User: The target is shikimate kinase from Flavobacteriales: MSNTHIIILGYMGCGKSTIAKKLTSVLGFSHVDLDKQIELSIKMSISDFFNINGEIEFRKIEKKILEKSLKSKTQTIISLGGGTPCYYDNMDFILKVSNNVFFINTSLDELTDRLFKEKDSRPLIKSFQSKDSLKEFVAKHLFERIVYYKRSNHTIKDENKSLEDLCNEIISKII

The starting nanobody, numbered sequentially, is: DVQLVESGGGLVQPGGSLRLSCAASESISSDDDMAWYRQGPGEQRELVAVIMSDGFTYYADSVKGRFTISRDNAKNMVYLLMSNLRPEDTAVYYCNRDGSGPWGQGTQVTVSS

Predicted starting complex, target first:
């Protein structure tokens, strides 16, 4: 029986935490939200830490907390931040320790719609005044990151699927 | 492994036009995002244009309004139509799938009087 963690990753706005929480409910495993684990460790929001200490220091801490979470002996559902797979050798390490890595591939239109509704709570995109300008940013930013996401063991297309359908598809592919 | 072969580069005067072509050795998937990058002498490779799998196009600010990316999935081709070329557009141009390697040899575009 495999004890590899179930890793949920994808671009911001793809619903990683929501999907991970539903999987937790269905499978009875623990859920670790990596961003929340980082915030517990640094005792402040990621946004504040980033503004005070900069990206390099954040990515060092992110890498440390990721490696710690992945070394846990208990099979866990782990949802990652959108940038987590993209830095250092993080994606290499993830794939070394898990065969259950899932990329939630949400369409550009759906990502843009969700992010536009949430933009005031996300410093990176807060300044965009139109959905069109946000879409251009998301397209470029996603393209720069998709090389990392597509290394996942499985790609789950999020096209007009319910949360239930997405979770059932993931469950069917867990090994 | 997909192989991408770039062609269509050459020497052109400022204000001129060129059409770059990119042939893929395998079918370009409906899920693939395709892009053109360029690398000038002593510079880092920079993103020029993307055509997303859904057809949405992105352009770097430096080429907006002058360059047009397109794709023909039936022919496994990606194109970059470059117009109103400037000396700063001089570079080796590379086609790319999903931002990943391996990179081809590229095609040289030189804009000079």
């Amino acid at each position: 029986m495999s004890n590899t963690h179930i890793i949920i990753l994808g671009y911001m706005g793809c619903g990683k935490s929501t999907i991970a929480k539903k999987l937790t409910s269905v499978l009875g495993f623990s859920h670790v939200d990596l961003d929340k684990q980082i915030e517990l460790s640094i005792k402040m929001s990621i946004s504040d830490f980033f503004n005070i200490n900069g990206e390099i220091e954040f990515r060092k801490i992110e890498k440390k907390i990721l490696e710690k979470s992945l070394k846990s002996k208990t099979q866990t559902i782990i949802s990652l931040g959108g940038g987590t797979p993209c830095y250092y050798d993080n994606m290499d390490f993830i794939l070394k320790v898990s065969n259950n890595v899932f990329f939630i591939n949400t369409s550009l239109d759906e990502l843009t719609d969700r992010l536009f509704k949430e933009k005031d709570s996300r410093p990176l995109i807060k300044s965009f005044q139109s959905k069109d300008s946000l879409k251009e940013f998301v397209a470029k930013h996603l393209f720069e990151r998709i090389v990392y996401y597509k290394r996942s063991n499985h790609t789950i297309k999020d096209e007009n699927k319910s949360l239930e359908d997405l979770c059932n598809e993931i469950i069917s592919k867990i090994i | 492994d997909v192989q991408l072969v770039e062609s269509g580069g050459g020497l052109v005067q400022p204000g001129g036009s060129l059409r770059l072509s990119c042939a893929a050795s395998e079918s370009i998937s409906s899920d693939d995002d395709m892009a053109w990058y360029r690398q000038g002498p002593g510079e880092q490779r920079e993103l020029v244009a993307v055509i997303m799998s859904d057809g949405f196009t992105y352009y770097a600010d430096s080429v907006k309004g002058r360059f047009t990316i397109s794709r023909d999935n039936a022919k496994n081709m990606v194109y970059l139509l470059m117009s109103n070329l400037r000396p700063e557009d001089t570079a080796v141009y590379y086609c790319n799938r999903d931002g990943s390697g391996p990179w081809g040899q590229g095609t040289q575009v030189t804009v000079s009087s």

Model: All structures and binding changes discussed here are computed predictions, not experimental observations.

User: What happens in the first step, with the binder substitutions N96L and D98M?

Model: N96L with D98M comes out far behind in the prediction. In the binder's CDR3, N96 only grazes target F143, while D98 lies against target I146 and K150 and forms a salt bridge with that lysine. The variant has no reliable placement. Losing the charge pair may be responsible, but the two substitutions cannot be separated here.

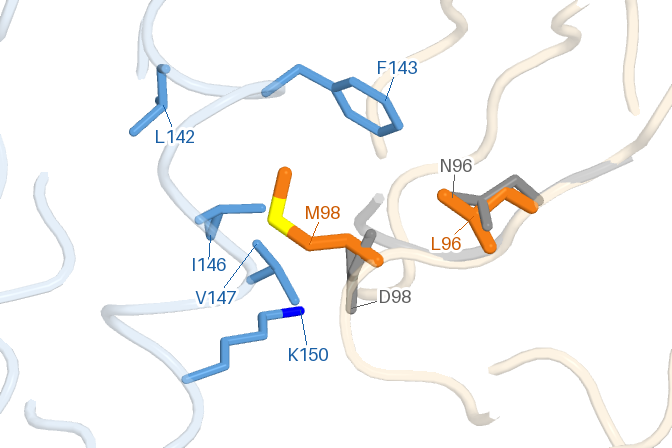
N96L and D98M overlaid on the earlier pose near target F143, I146 and K150, with old side chains gray, new ones orange and target residues blue. Throughout, dashed lines are the polar contacts of just the one model drawn; the description keeps to bonds found in a majority of the models.

User: What about G99M on the starting design?

Model: With G99M, the modelled interface deteriorates. This CDR3 glycine only brushes target F143 and V147, whereas methionine rests against F143 and E144. Binder Y58 gains target A139, but binder Y37 and L47 lose F143, and binder S100 loses V147. Making room for methionine seems to cost existing packing.

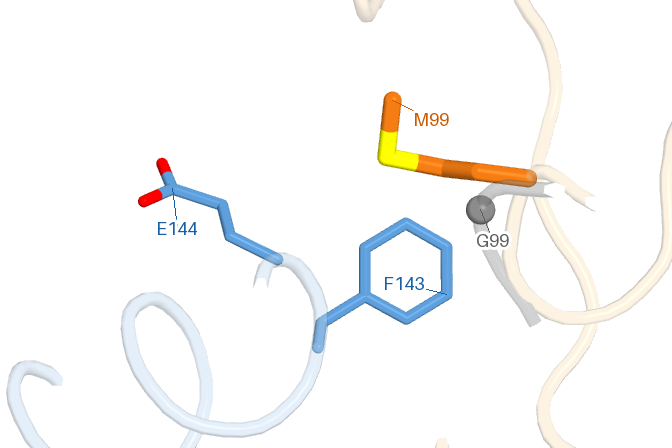
G99M beside target F143 and E144.

User: And G99W together with S100V?

Model: G99W with S100V is predicted to be tolerated, with no gain, so neither is kept. Tryptophan reaches much further than glycine, across target F143, I146, V147 and K150, while valine trades serine's V147 contact for a faint one with K150. The binder shifts: its M52 and Y58 gain F143, its D33 and A35 lose it, and its D31 loses a backbone hydrogen bond to K150. These changes may cancel out.

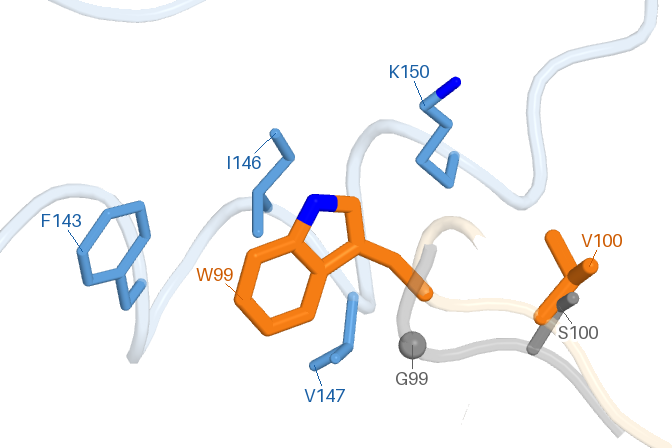
G99W and S100V near target F143, I146, V147 and K150, with the old binder overlaid on the new pose.

User: How do V50T and D54G in CDR2 fare?

Model: V50T with D54G is predicted to be severely damaging. Binder V50 originally sits against target F143, and binder D54 lies near the similarly charged target D109. No dependable arrangement emerges afterward. A hydroxyl beside the aromatic ring, or a loop loosened by glycine, could outweigh any relief from repulsion.

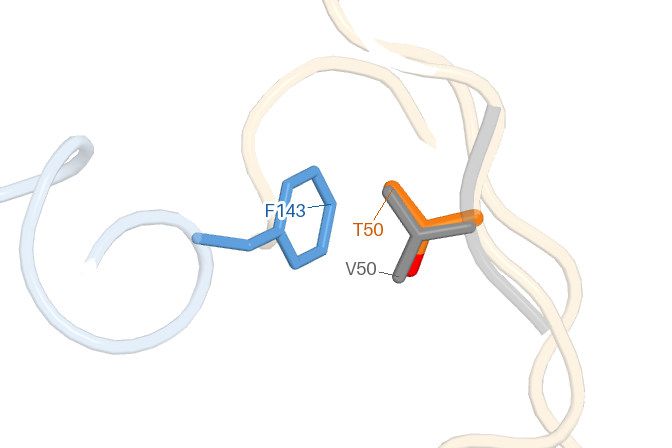
V50T beside target F143.

User: What do D33E and Y58P do?

Model: D33E with Y58P comes out level in the prediction, so the starting design remains the running best. In CDR1, glutamate touches target F143 as aspartate does. In CDR2, proline keeps tyrosine's contact with target K140 and adds A139. Binder Y59 gains a backbone hydrogen bond to K140, perhaps offset by binder K64 approaching that same positive charge.

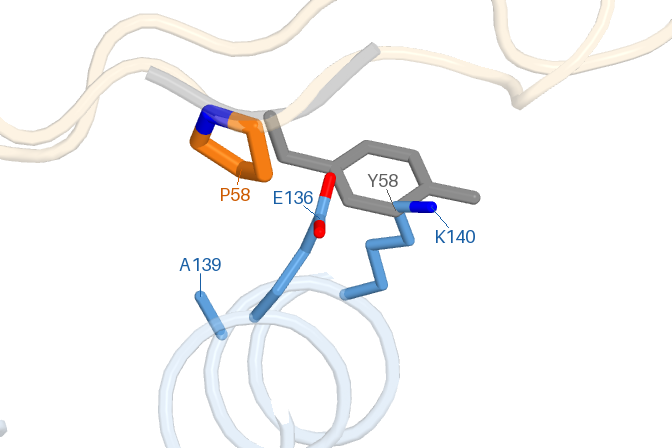
Y58P near target E136, A139 and K140.

User: What about Y58W alone?

Model: Y58W comes out ahead in the prediction and becomes the running best. Where tyrosine leans on target K140, tryptophan spans both E136 and K140. Its broader ring plausibly covers more of the nonpolar stems of these charged side chains, which sit a helical turn apart.

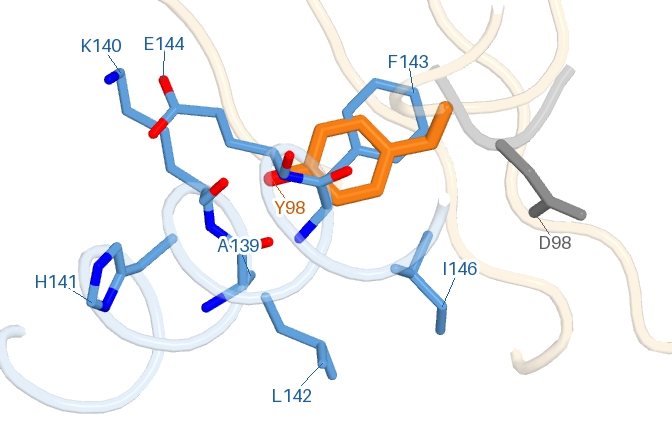
D98Y overlaid on the earlier pose near target A139, K140, F143 and I146.

User: That skips a step: F56M with D98Y comes just before Y58W. How does that pair compare with the starting design?

Model: With F56M and D98Y, the modelled interface deteriorates sharply, and the binder cannot be placed with confidence. Binder F56 in CDR2 normally nestles among target L108, K135, E136 and A139, while binder D98 pairs with target K150. Losing either the aromatic packing or the charge could explain it. The pair is dropped, so Y58W is the only substitution carried forward.

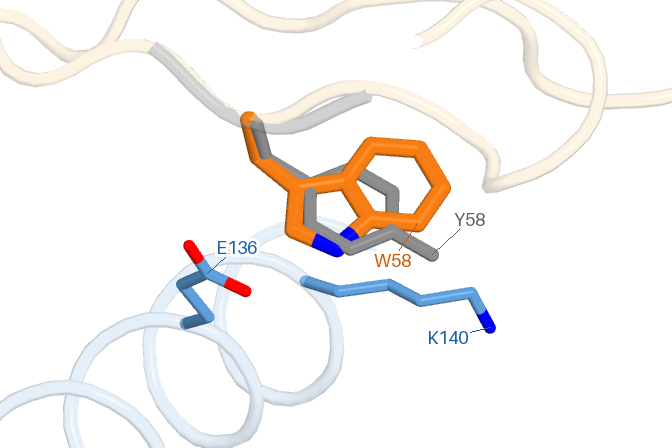
Y58W beside target E136 and K140.

User: With W58 in place, what follows from D54Q and N96A?

Model: D54Q with N96A falls behind in the prediction. Glutamine removes the like-charge encounter with target D109 but only skims target S107 and L108. Alanine gives up asparagine's light touch on target F143, and binder D98 loses target I146. Any electrostatic relief apparently fails to make up for the other changes.

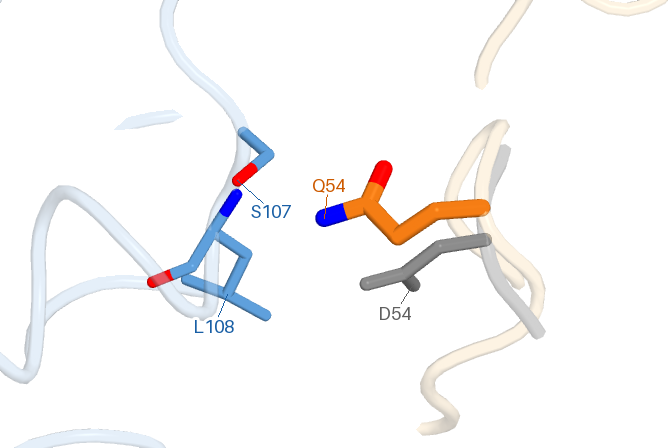
D54Q near target S107 and L108.

User: What about two arginines, D31R and G99R?

Model: D31R with G99R is predicted to be damaging. Binder D31 in CDR1 has a salt bridge with target K157 and a backbone hydrogen bond to K150; arginine loses both and puts a positive charge near K157. Binder R99 finds no stable partner. Binder Y37 also loses target F143, and binder D98 swaps its packing against I146 and K150 for V147. Positive charge seems poorly suited to this lysine-bearing patch.

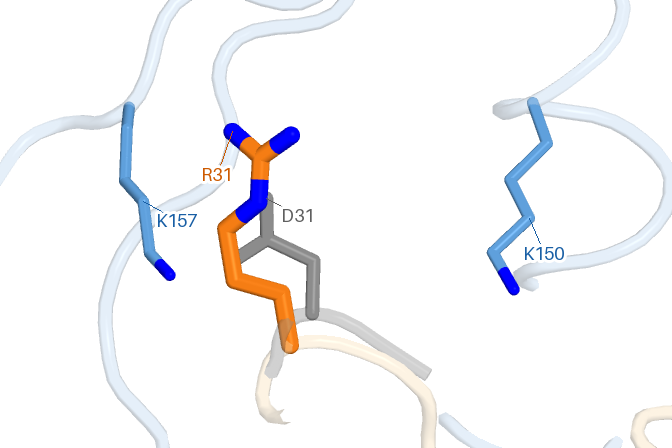
D31R near target K150 and K157.

User: How about D33I with T57L?

Model: The modelled interface improves with D33I and T57L, and both join the running best. Isoleucine keeps aspartate's contact with target F143 and adds I146, which binder D98 relinquishes. A nonpolar side chain plausibly suits that hydrophobic surface. Binder position 57 in CDR2 has no lasting target contact before or after, but could act indirectly, so neither substitution earns sole credit.

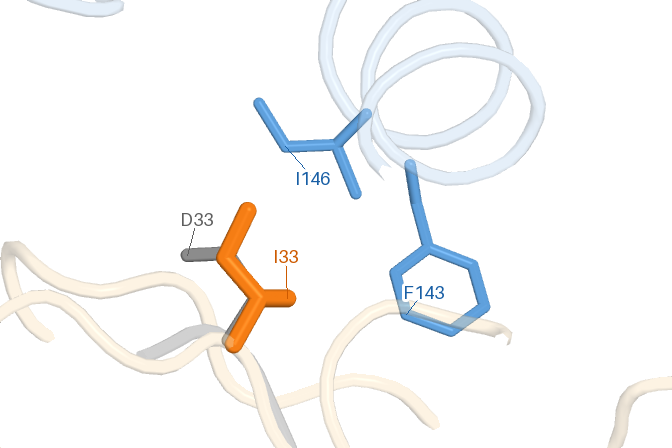
D33I beside target F143 and I146.

User: What if W58Y restores the tyrosine?

Model: W58Y comes out behind in the prediction, so tryptophan stays. Here both rings touch target E136 and K140, so the contact partners alone do not explain the difference. Tryptophan may simply cover them more fully.

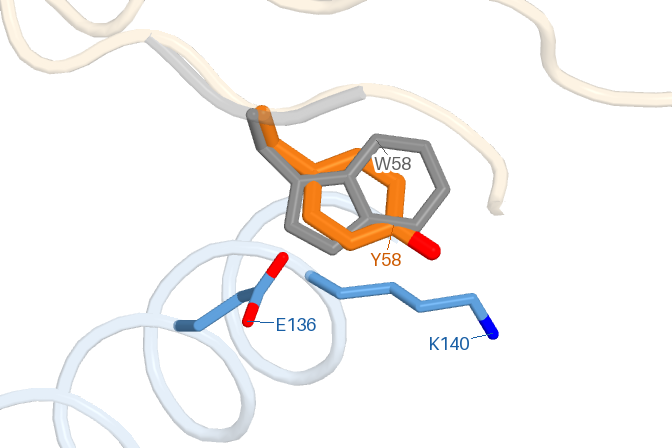
W58Y beside target E136 and K140.

User: And D32T in CDR1?

Model: D32T is predicted to be tolerated, leaving the running best as it is. The salt bridge to target K150 dwindles to a glancing contact, and binder M52 loses target L142. That bridge appears dispensable, perhaps because binder D98 also pairs with K150.

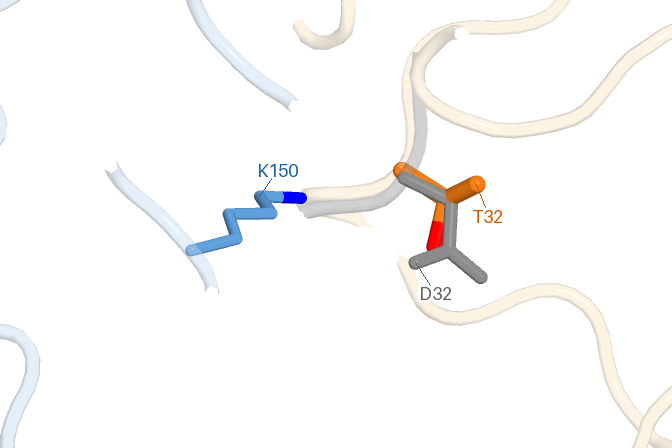
D32T beside target K150.

User: What comes of V50M with W58D?

Model: V50M with W58D lands far behind in the prediction. Beforehand, binder V50 meets target F143 and binder W58 covers target E136 and K140; afterward, there is no trustworthy pose. Aspartate removes the broad ring and could repel E136, while methionine might crowd F143. Either could contribute.

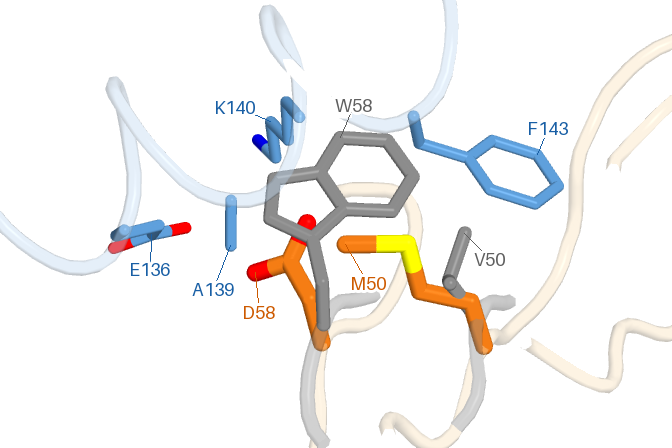
W58D and V50M near target E136, A139, K140 and F143.

User: What comes of V50I with G99N?

Model: V50I with G99N is predicted to be advantageous, and both are carried forward. Isoleucine retains valine's contact with target F143 and extends to K140. Asparagine replaces glycine's faint contacts with packing against F143 and a hydrogen bond to the backbone of target E144. Added packing and the new polar bond are both plausible causes, which this step cannot tell apart.

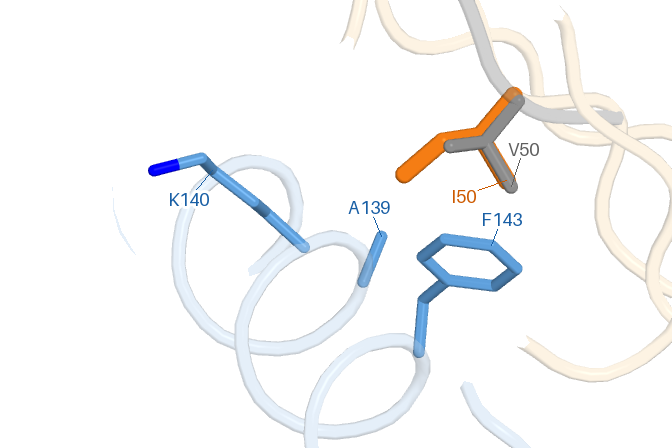
V50I near target A139, K140 and F143.

User: What does D98L do on its own?

Model: D98L makes the modelled interface deteriorate drastically, leaving no credible placement. Leucine might mimic aspartate's packing against target I146 and K150, but it cannot form the salt bridge with K150. As a lone substitution, it points to the importance of this acidic group, consistent with the paired steps containing D98M and D98Y.

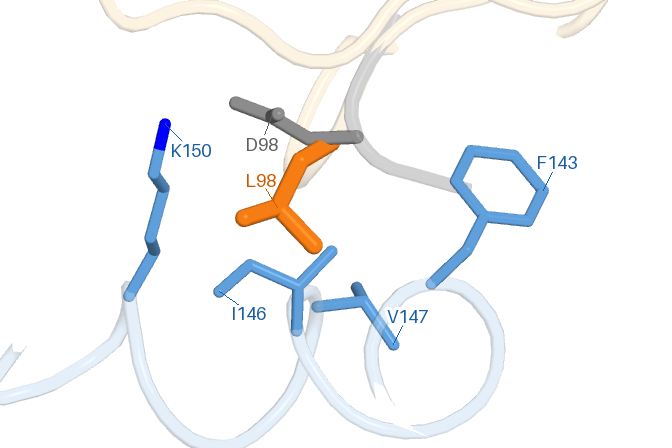
D98L overlaid on the earlier pose near target F143, I146, V147 and K150.

User: How does I33N compare?

Model: I33N comes out about even in the prediction and is not adopted. Asparagine keeps target F143 but loses I146, while binder N99 gains packing against target E144. Isoleucine's reach to I146 therefore seems unnecessary in this background, which cautions against crediting it for the earlier gain.

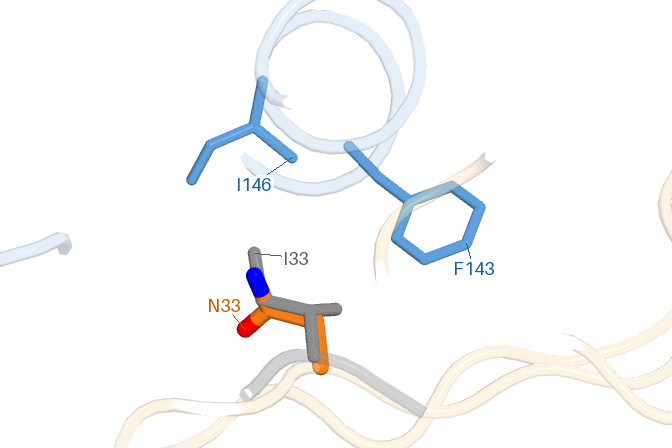
I33N beside target F143 and I146.

User: What if I50V restores the valine?

Model: With I50V, the modelled interface holds steady, and the running best keeps isoleucine. Valine loses target K140 but still meets F143. Since this reversal costs little, G99N is probably the main source of the gain it shares with V50I.

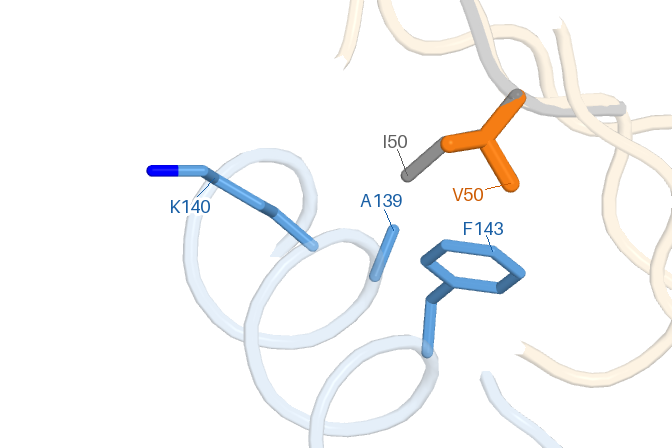
I50V near target A139, K140 and F143.

User: And S100G in CDR3?

Model: S100G is predicted to be tolerated without benefit, so serine stays. Serine rests against target V147, which glycine scarcely reaches, suggesting that this contact contributes little.

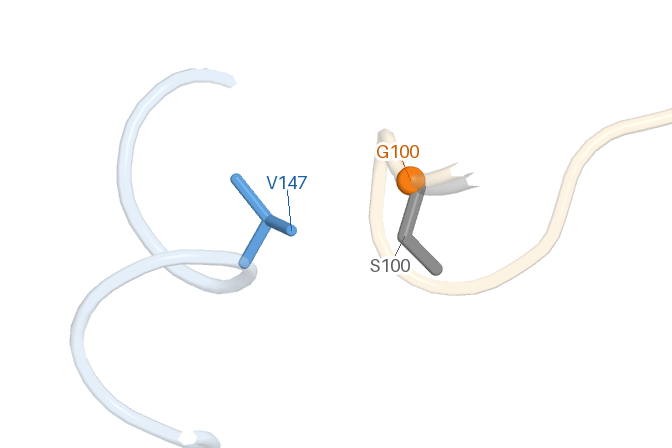
S100G beside target V147.

User: Which design is best overall?

Model: The design carrying D33I, V50I, T57L, Y58W and G99N, which comes out far ahead of the start in the prediction and has a confidently modelled interface.

Its sequence is: DVQLVESGGGLVQPGGSLRLSCAASESISSDDIMAWYRQGPGEQRELVAIIMSDGFLWYADSVKGRFTISRDNAKNMVYLLMSNLRPEDTAVYYCNRDNSGPWGQGTQVTVSS

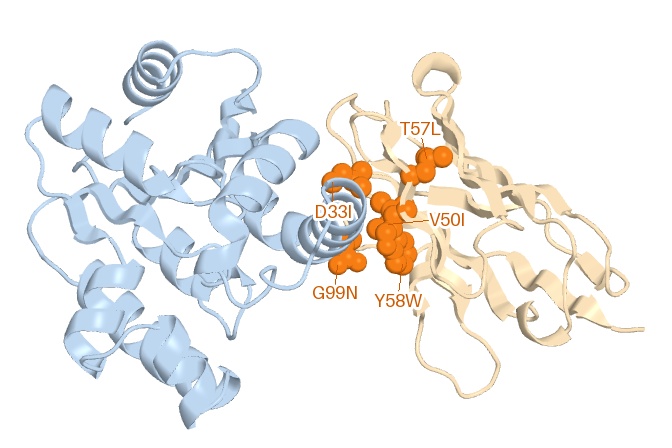
The final complex, with the target pale blue, the binder pale orange and side chains that differ from the start as orange spheres.

User: What does this target want from a binder?

Model: The predictions favor a largely nonpolar cradle around target F143, formed by binder I33, A35, Y37, L47 and I50, with binder M52 and F56 covering the neighboring surface around target L108 and A139. The clearest preferences are tryptophan at binder position 58, across target E136 and K140, and aspartate at 98, paired with target K150. Asparagine at 99, bonded to the backbone of target E144, also appears favored. Binder D31 and K64 supply complementary charges for target K157 and E136, though neither is changed on its own.

Binder positions 32, 33 and 100 allow some variation, and 50 accepts valine or isoleucine. The predictions disfavor replacing D98 with a hydrophobic residue, returning 58 to tyrosine and placing methionine at 99. On the weaker evidence of paired substitutions, they also discourage arginine at 31 and 99, threonine or methionine at 50, and removing the aromatic ring at 56.